Tuning a nanobody against a RES family NAD+ phosphorylase

The target is a RES family NAD+ phosphorylase from Pseudomonadota, possibly one domain of a larger protein.

Target sequence: MDKRPPCKPTARAPWAYGVPNASVVMAAFLHASPGGLRFSDPSLGAWYGSTHPNTALLEVANGLRKEIALSALTQKSETYRQYRADLNGDYVDIFGAHPEYHDPDDASYPVAQAFGRRVRDEGTRAGIRYESVRHAGHENWVCFRPSLIQNVTQAKHFRIEVPRTGRVVVRQPS

Starting nanobody: EVQLVESGGGVVQPGGSLRLSCVASRITISNDDMAWYRQTPGNQRDWLATIAPDGRASYADSVKGRFTVSRDNAKNTVYLQMNSLRPEDTALYYCRDLFNNYWGQGTLVTVSS

Modelled complex:
């Protein structure tokens, strides 16, 4: 018995950032970050993307700043490859609402991570559509199902230079 | 067809109380995060409160301390207790199932002297 309508892409997420190669989707699901991300504890694989490239850059830069804060480094510079992908499936939509899941303080992450786990374990939704904390008014998406991340293509490279304090510099290599 | 049906709206004076109910049919909501929103004409729906399956709740600053969300999973029902109502609380109140993205039809609350 078919318990739900045919799934359509509810978002086209043209901007996702990760390591380059054909296995980028699977890498995101096989290797959780220490401490986890907003909606995924370290044991939950997830793919994060933004619909606007600057939103994705701000998210990456924020992550680098946190790494610097936990170290003796005065800056950090990394090269990132932009990927575009289709995020298929139905998503839980909390954009513009639910400030408990959009708190900028990482100490709040366990609450949002528990929500992400419930979404993944319930099984009928691919992930979550939410508002970027780092870029207000712009969309972020998280997908918990690797098979629903399709048509992945490579795009630009960026070098992101993050000081411990002050402005982030983003450069495209020539 | 899945339905969420809100009830309990009406006209109350400022400072009064109302209790809203949201009953689900053709879907079990006991494992879902449920939420209340409200909407005034010409505006987007504003989030008010969310309740997790285990009863943990969170609130928008505008209603914290005055509104209480609760659930009775055996009755497949979510409630919103609204106290100390103000004229700015006048709105159409909606129940939402976050996991299935279903909305009810809404129940009207009017706070007027």
């Amino acid at each position: 018995m078919d318990k739900r309508p045919p799934c359509k892409p509810t978002a086209r997420a043209p901007w996702a950032y990760g390591v380059p190669n054909a296995s980028v989707v699977m890498a995101a699901f096989l290797h959780a970050s220490p401490g986890g991300l907003r909606f995924s504890d370290p044991s939950l694989g997830a793919w994060y993307g933004s619909t606007h490239p600057n939103t994705a850059l701000l998210e990456v830069a924020n992550g680098l700043r946190k790494e610097i804060a936990l170290s003796a480094l005065t800056q950090k510079s990394e090269t990132y490859r932009q990927y575009r992908a289709d995020l298929n499936g139905d998503y839980v939509d909390i954009f513009g609402a639910h400030p408990e899941y959009h708190d900028p303080d990482d100490a709040s992450y366990p609450v949002a991570q528990a929500f992400g786990r419930r979404v993944r374990d319930e099984g009928t939704r691919a992930g979550i559509r939410y508002e970027s904390v780092r870029h207000a008014g712009h969309e972020n998406w998280v997908c918990f199902r690797p098979s629903l991340i399709q048509n992945v293509t490579q795009a630009k490279h960026f070098r992101i230079e993050v000081p411990r304090t002050g402005r982030v510099v983003v450069r495209q290599p020539s | 067809e899945v339905q969420l049906v809100e009830s309990g709206g009406g006209v109350v004076q400022p400072g009064g109380s109302l209790r809203l109910s949201c009953v689900a049919s053709r879907i079990t909501i006991s494992n879902d995060d449920m939420a209340w929103y409200r909407q005034t004409p010409g505006n987007q729906r504003d989030w008010l409160a969310t309740i997790a399956p285990d009863g943990r709740a969170s609130y928008a600053d505008s209603v914290k301390g005055r509104f209480t969300v609760s659930r009775d999973n055996a009755k497949n029902t979510v409630y919103l207790q609204m106290n100390s109502l103000r004229p700015e609380d006048t709105a159409l109140y909606y129940c939402r199932d976050l996991f299935n993205n279903y909305w009810g039809q809404g129940t009207l609350v009017t706070v007027s002297s």

The site is a mostly helical stretch of the target, from the loop residue H98 to E122. It mixes nonpolar side chains such as P110, V111 and F115 with polar and charged ones such as E100, Y101 and R118.

Every structure here, and every verdict on whether binding rises, falls or holds, is computed rather than measured. Each trial changes one binder residue in the parent, the best design so far. Numbering runs sequentially along each chain and follows no antibody scheme.

Q: Binder D33, in CDR1, hydrogen-bonds to target Y101, lies against F115 and forms a salt bridge with R118. Is the D33N variant predicted to retain less affinity than the parent?

A: No, it is predicted to hold far more, and it becomes the parent. N33 keeps the bond to Y101 and adds one to the backbone of target V111, probably because an amide can donate a hydrogen bond where a carboxylate cannot. The pose shifts: binder D32 takes over the salt bridge with R118, and binder T50 settles against target E100 and V111. Binder Y37 and P53 lose their contacts with target H98 and R118, respectively.

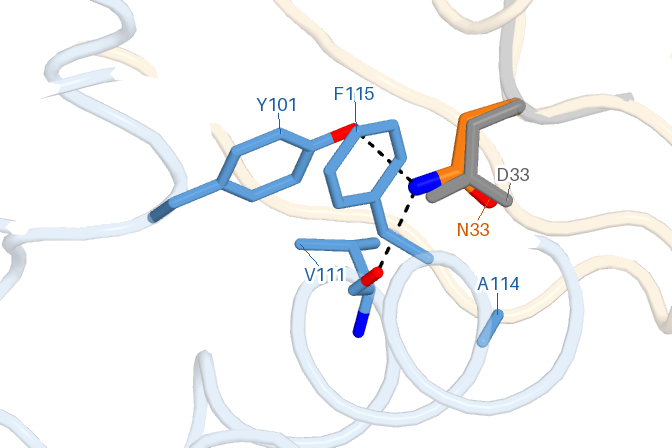
D33N near target Y101, V111, A114 and F115, with the old binder laid onto the new pose, the old side chain gray, the new one orange and the target's residues blue. Dashes in these pictures mark polar contacts in a single prediction; a bond that most other predictions lack is treated as absent in the text.

Q: Binder A57, in CDR2, only grazes target V111. How does A57T fare in the model compared with the parent?

A: It fares worse. T57 still only grazes V111, while binder T50 loses its hydrogen bond to target E100. The branched side chain may disturb CDR2 while adding nothing in return.

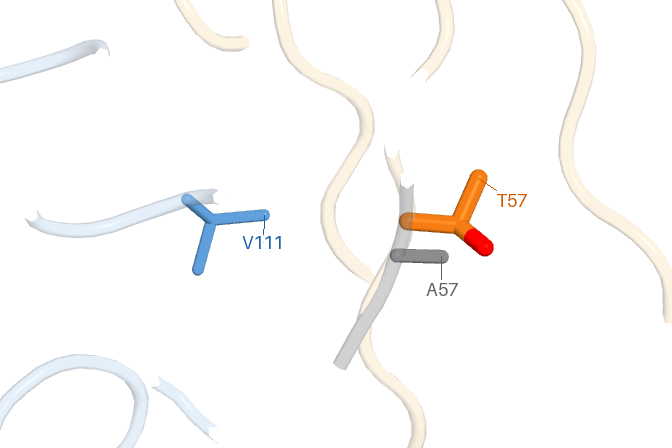
A57T beside target V111.

Q: Binder F99, in CDR3, rests against target R118, V119 and E122. What does F99Y do to the predicted strength of the complex?

A: It weakens it greatly, and no reliable pose emerges. Tyrosine adds only a hydroxyl, so this spot may lack the room or the polar partner for one.

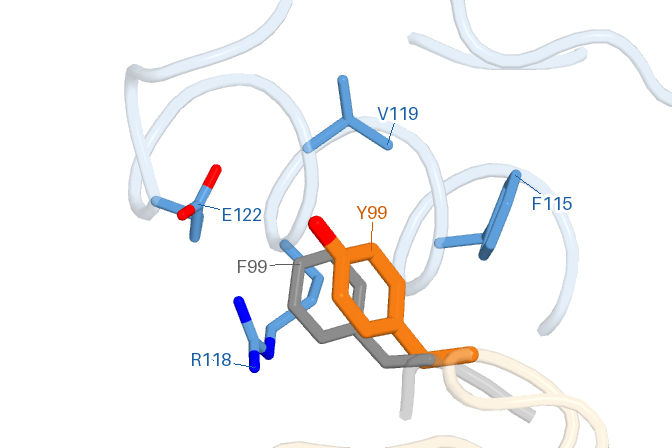
F99Y with target F115, R118, V119 and E122.

Q: Binder L98, in CDR3, brushes target H98, E100, Y101 and F115. In which direction does L98F push predicted binding?

A: Downward. F98 makes closer contact with target H98 and Y101, so the contacts alone do not explain the loss.

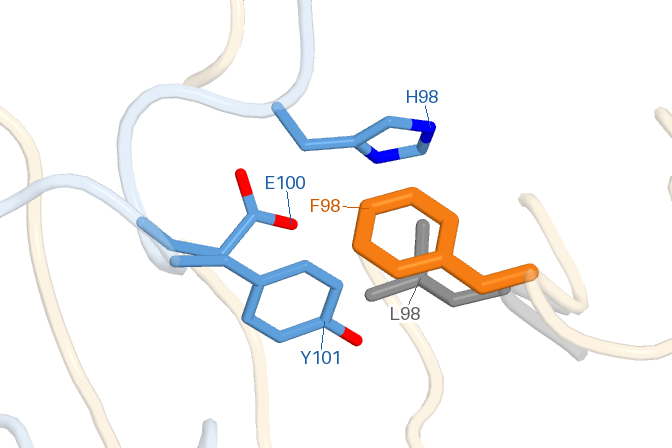
L98F with target H98, E100 and Y101.

Q: Binder S58, in CDR2, sits against target V111. Is S58N expected to retain less affinity than the parent?

A: Yes, it is expected to retain less. N58 touches target S108 and V111 and hydrogen-bonds to the backbone of E100, but binder T50 loses its own bond to E100. The new bond may be a poor trade for the old one.

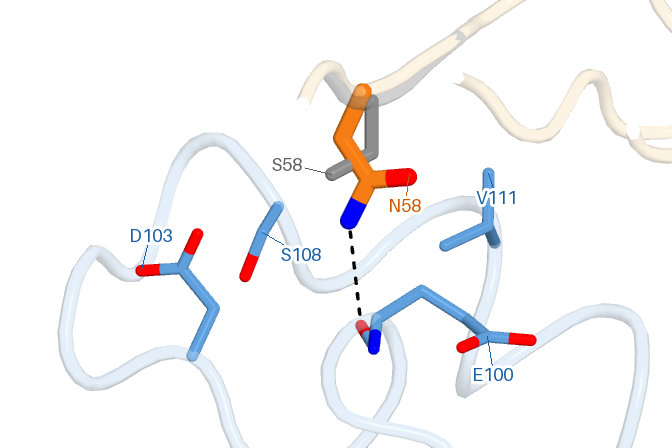
S58N with target E100, D103, S108 and V111.

Q: Binder R56, in CDR2, lies against target P110. How does R56Q fare in the prediction?

A: It fares far worse, and the binder cannot be placed with confidence. Arginine's long chain may cover the proline ring better than glutamine's can, or its charge may matter.

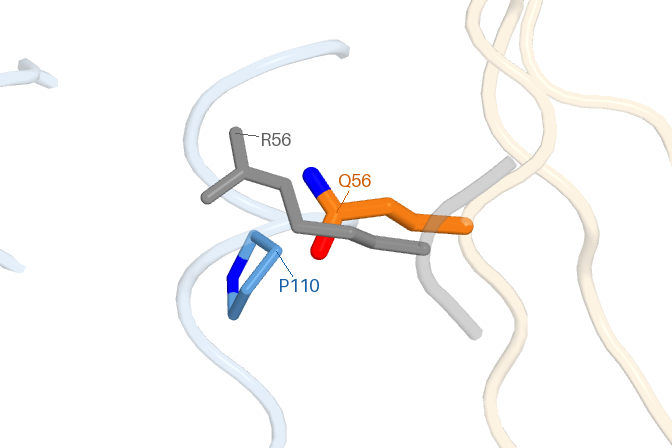
R56Q beside target P110.

Q: Binder F99 leans on target R118, V119 and E122. What does F99L do to the strength of the modelled complex?

A: It weakens it sharply, leaving no dependable pose. Leucine is still hydrophobic, which suggests that the size and flat face of the ring also count.

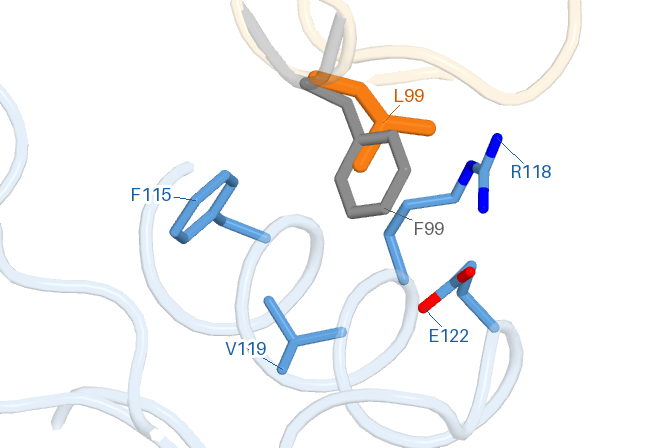
F99L with target F115, R118, V119 and E122, the variant laid onto the earlier design's pose.

Q: Binder R56 contacts target P110. In which direction does R56W push computed binding?

A: Steeply downward, with the pose left uncertain. Tryptophan often stacks well on proline, but here its bulk apparently cannot replace a flexible, charged side chain.

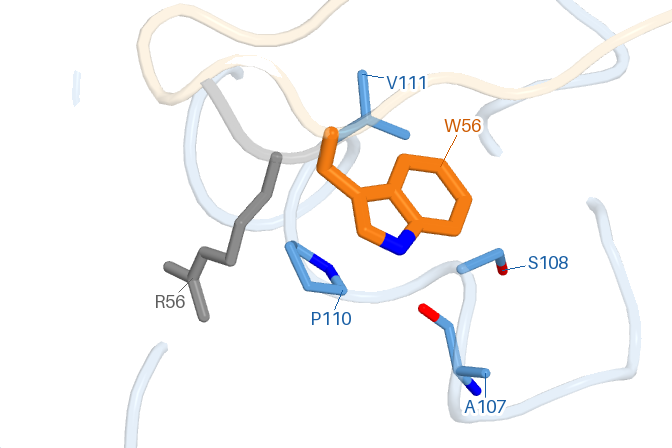
R56W with target A107, S108, P110 and V111.

Q: Binder N33 hydrogen-bonds to target Y101 and the backbone of V111. Is N33S predicted to retain less affinity than the parent?

A: Yes, the prediction is far less, and no convincing pose is found. Serine can form hydrogen bonds but is probably too short to bridge both partners.

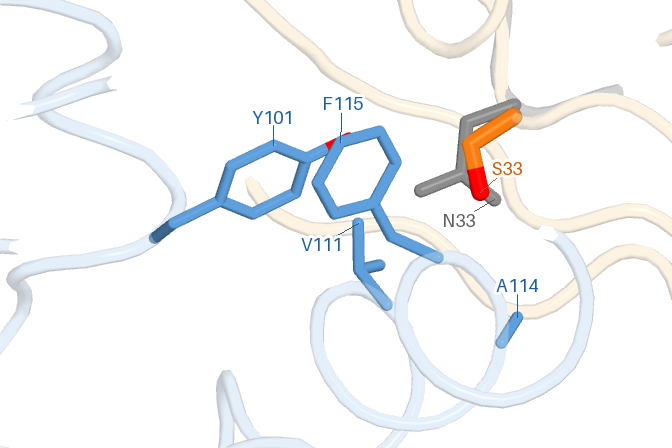
N33S with target Y101, V111, A114 and F115.

Q: Binder A52, in CDR2, nestles against target V111. How is A52V expected to fare against the parent?

A: It fares far worse, with no trustworthy placement. Alanine's methyl group may already fill the available space, so that valine's branches crowd the target helix.

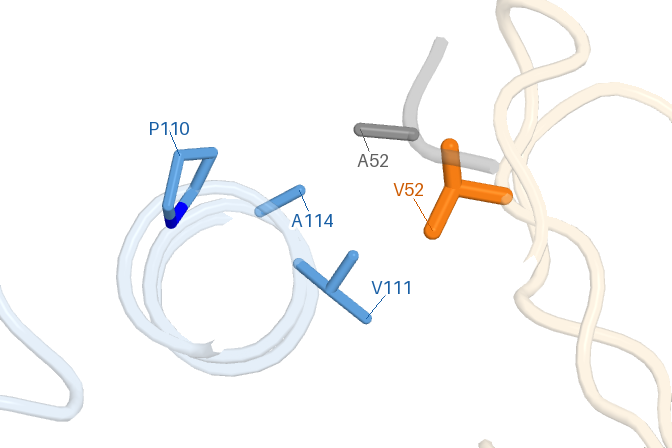
A52V with target P110, V111 and A114.

Q: Binder L98 lightly touches target H98, E100, Y101 and F115. What does L98P do to the predicted strength of the complex?

A: It strengthens it, and the new parent carries D33N + L98P. P98 sits against target H98, and binder F99 gains contact with target F115. Proline restricts the backbone and may hold CDR3 in a shape that seats F99 better, which neither leucine nor the larger phenylalanine would enforce.

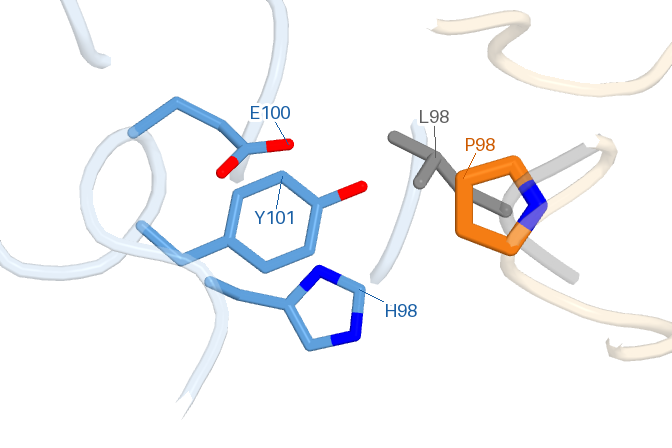
L98P with target H98, E100 and Y101.

Q: Binder A52 abuts target V111. In which direction does A52L push modelled binding?

A: Far downward, without a credible pose. Leucine branches farther from the backbone than valine yet shares its outcome, which points to a simple shortage of room.

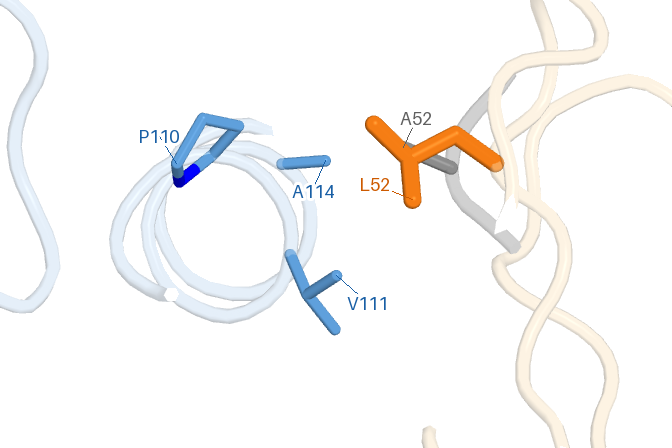
A52L with target P110, V111 and A114.

Q: Binder F99 now meets target F115, R118, V119 and E122. Is F99S expected to retain less affinity than the parent?

A: Yes, it is expected to retain far less, and its pose is unresolved. A small polar side chain presumably leaves bare the surface that the ring covers.

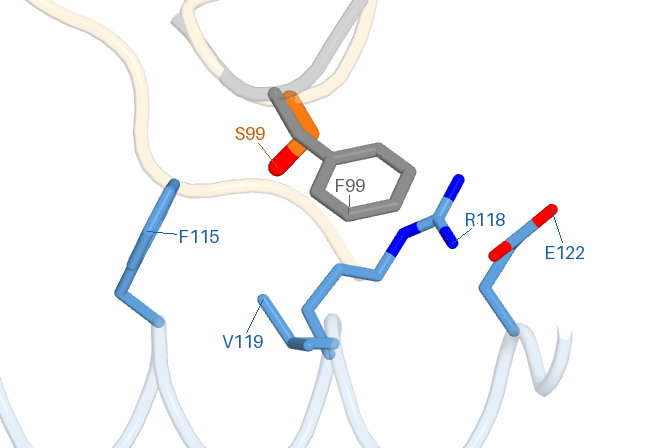
F99S with target F115, R118, V119 and E122, the variant laid onto the earlier design's pose.

Q: Binder R56 still rests on target P110. How does R56W fare in the model now that the parent carries P98?

A: It again fares far worse. The binder shifts, and W56 makes no consistent contact with the target. The change in CDR3 does not appear to ease the need for arginine here.

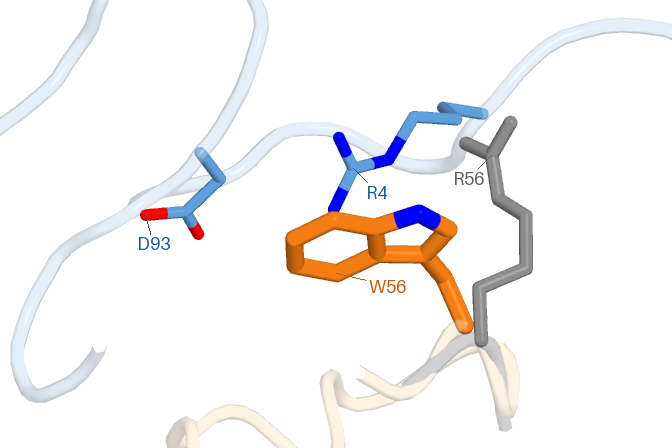
R56W with target R4 and D93, the old binder laid onto the new pose.

Q: Binder F99 spans target F115, R118, V119 and E122. What does F99W do to the computed strength of the complex?

A: It weakens it, though less severely than the other replacements at this position. W99 touches the same target residues, so the contacts do not explain the drop. A ring without a hydroxyl seems to preserve the pose, with phenylalanine perhaps the closer fit.

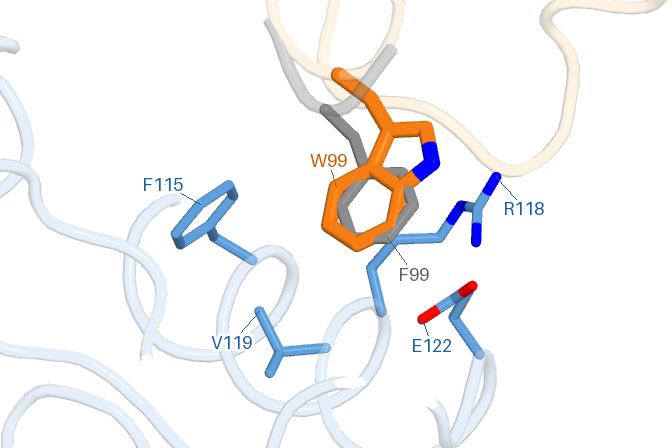
F99W with target F115, R118, V119 and E122.

Q: Binder N31, in CDR1, just brushes target R118. In which direction does N31Q push predicted binding?

A: Nowhere; it stays about level, and the parent is kept. Q31 also just brushes R118, so a longer amide probably matters little at the rim of the interface.

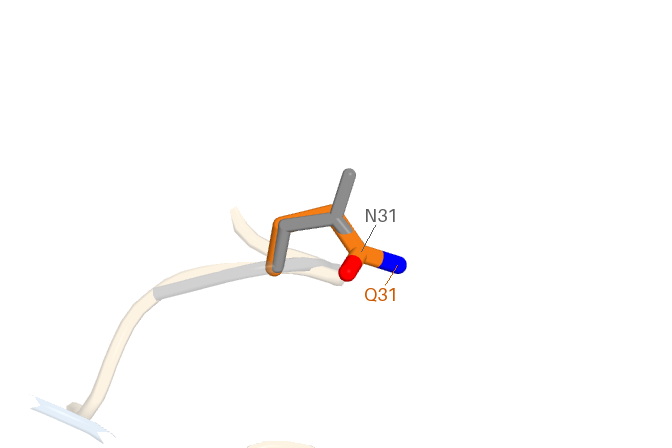
N31Q, with no target residue close enough to be drawn.

The best design overall is D33N + L98P. It is predicted to bind far better than the starting nanobody, and its modelled interface carries moderate confidence.

Final sequence: EVQLVESGGGVVQPGGSLRLSCVASRITISNDNMAWYRQTPGNQRDWLATIAPDGRASYADSVKGRFTVSRDNAKNTVYLQMNSLRPEDTALYYCRDPFNNYWGQGTLVTVSS

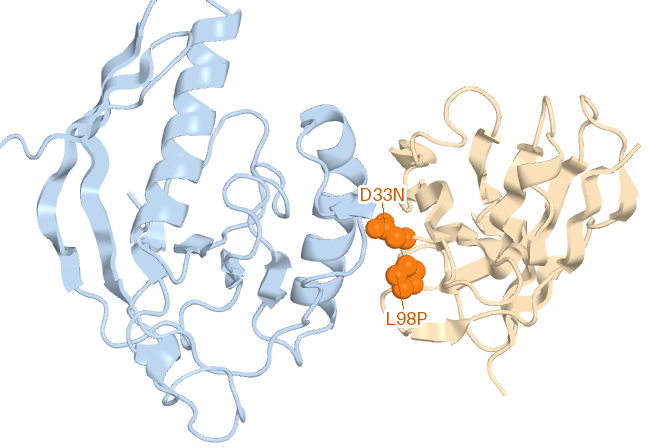
The whole final complex, with the target pale blue, the binder pale orange and the side chains that differ from the start shown as orange spheres.

The predictions favor a binder that closely surrounds target V111. That means asparagine at binder position 33 to bridge the V111 backbone and target Y101, and small side chains in CDR2 at A52, A57 and S58, with R56 lying on target P110. In CDR3 they favor proline at 98 against target H98, and phenylalanine at 99 across target F115, R118, V119 and E122. Binder D32 pairs with target R118, W47 rests on target P99 and E100, and T50 hydrogen-bonds to E100, though no trial changes these binder residues directly. Binder position 31 accepts either amide.

The models disfavor extra bulk at binder position 52, aspartate or serine at 33, phenylalanine at 98, every replacement tried for R56 or F99, and CDR2 changes that cost T50 its bond to target E100.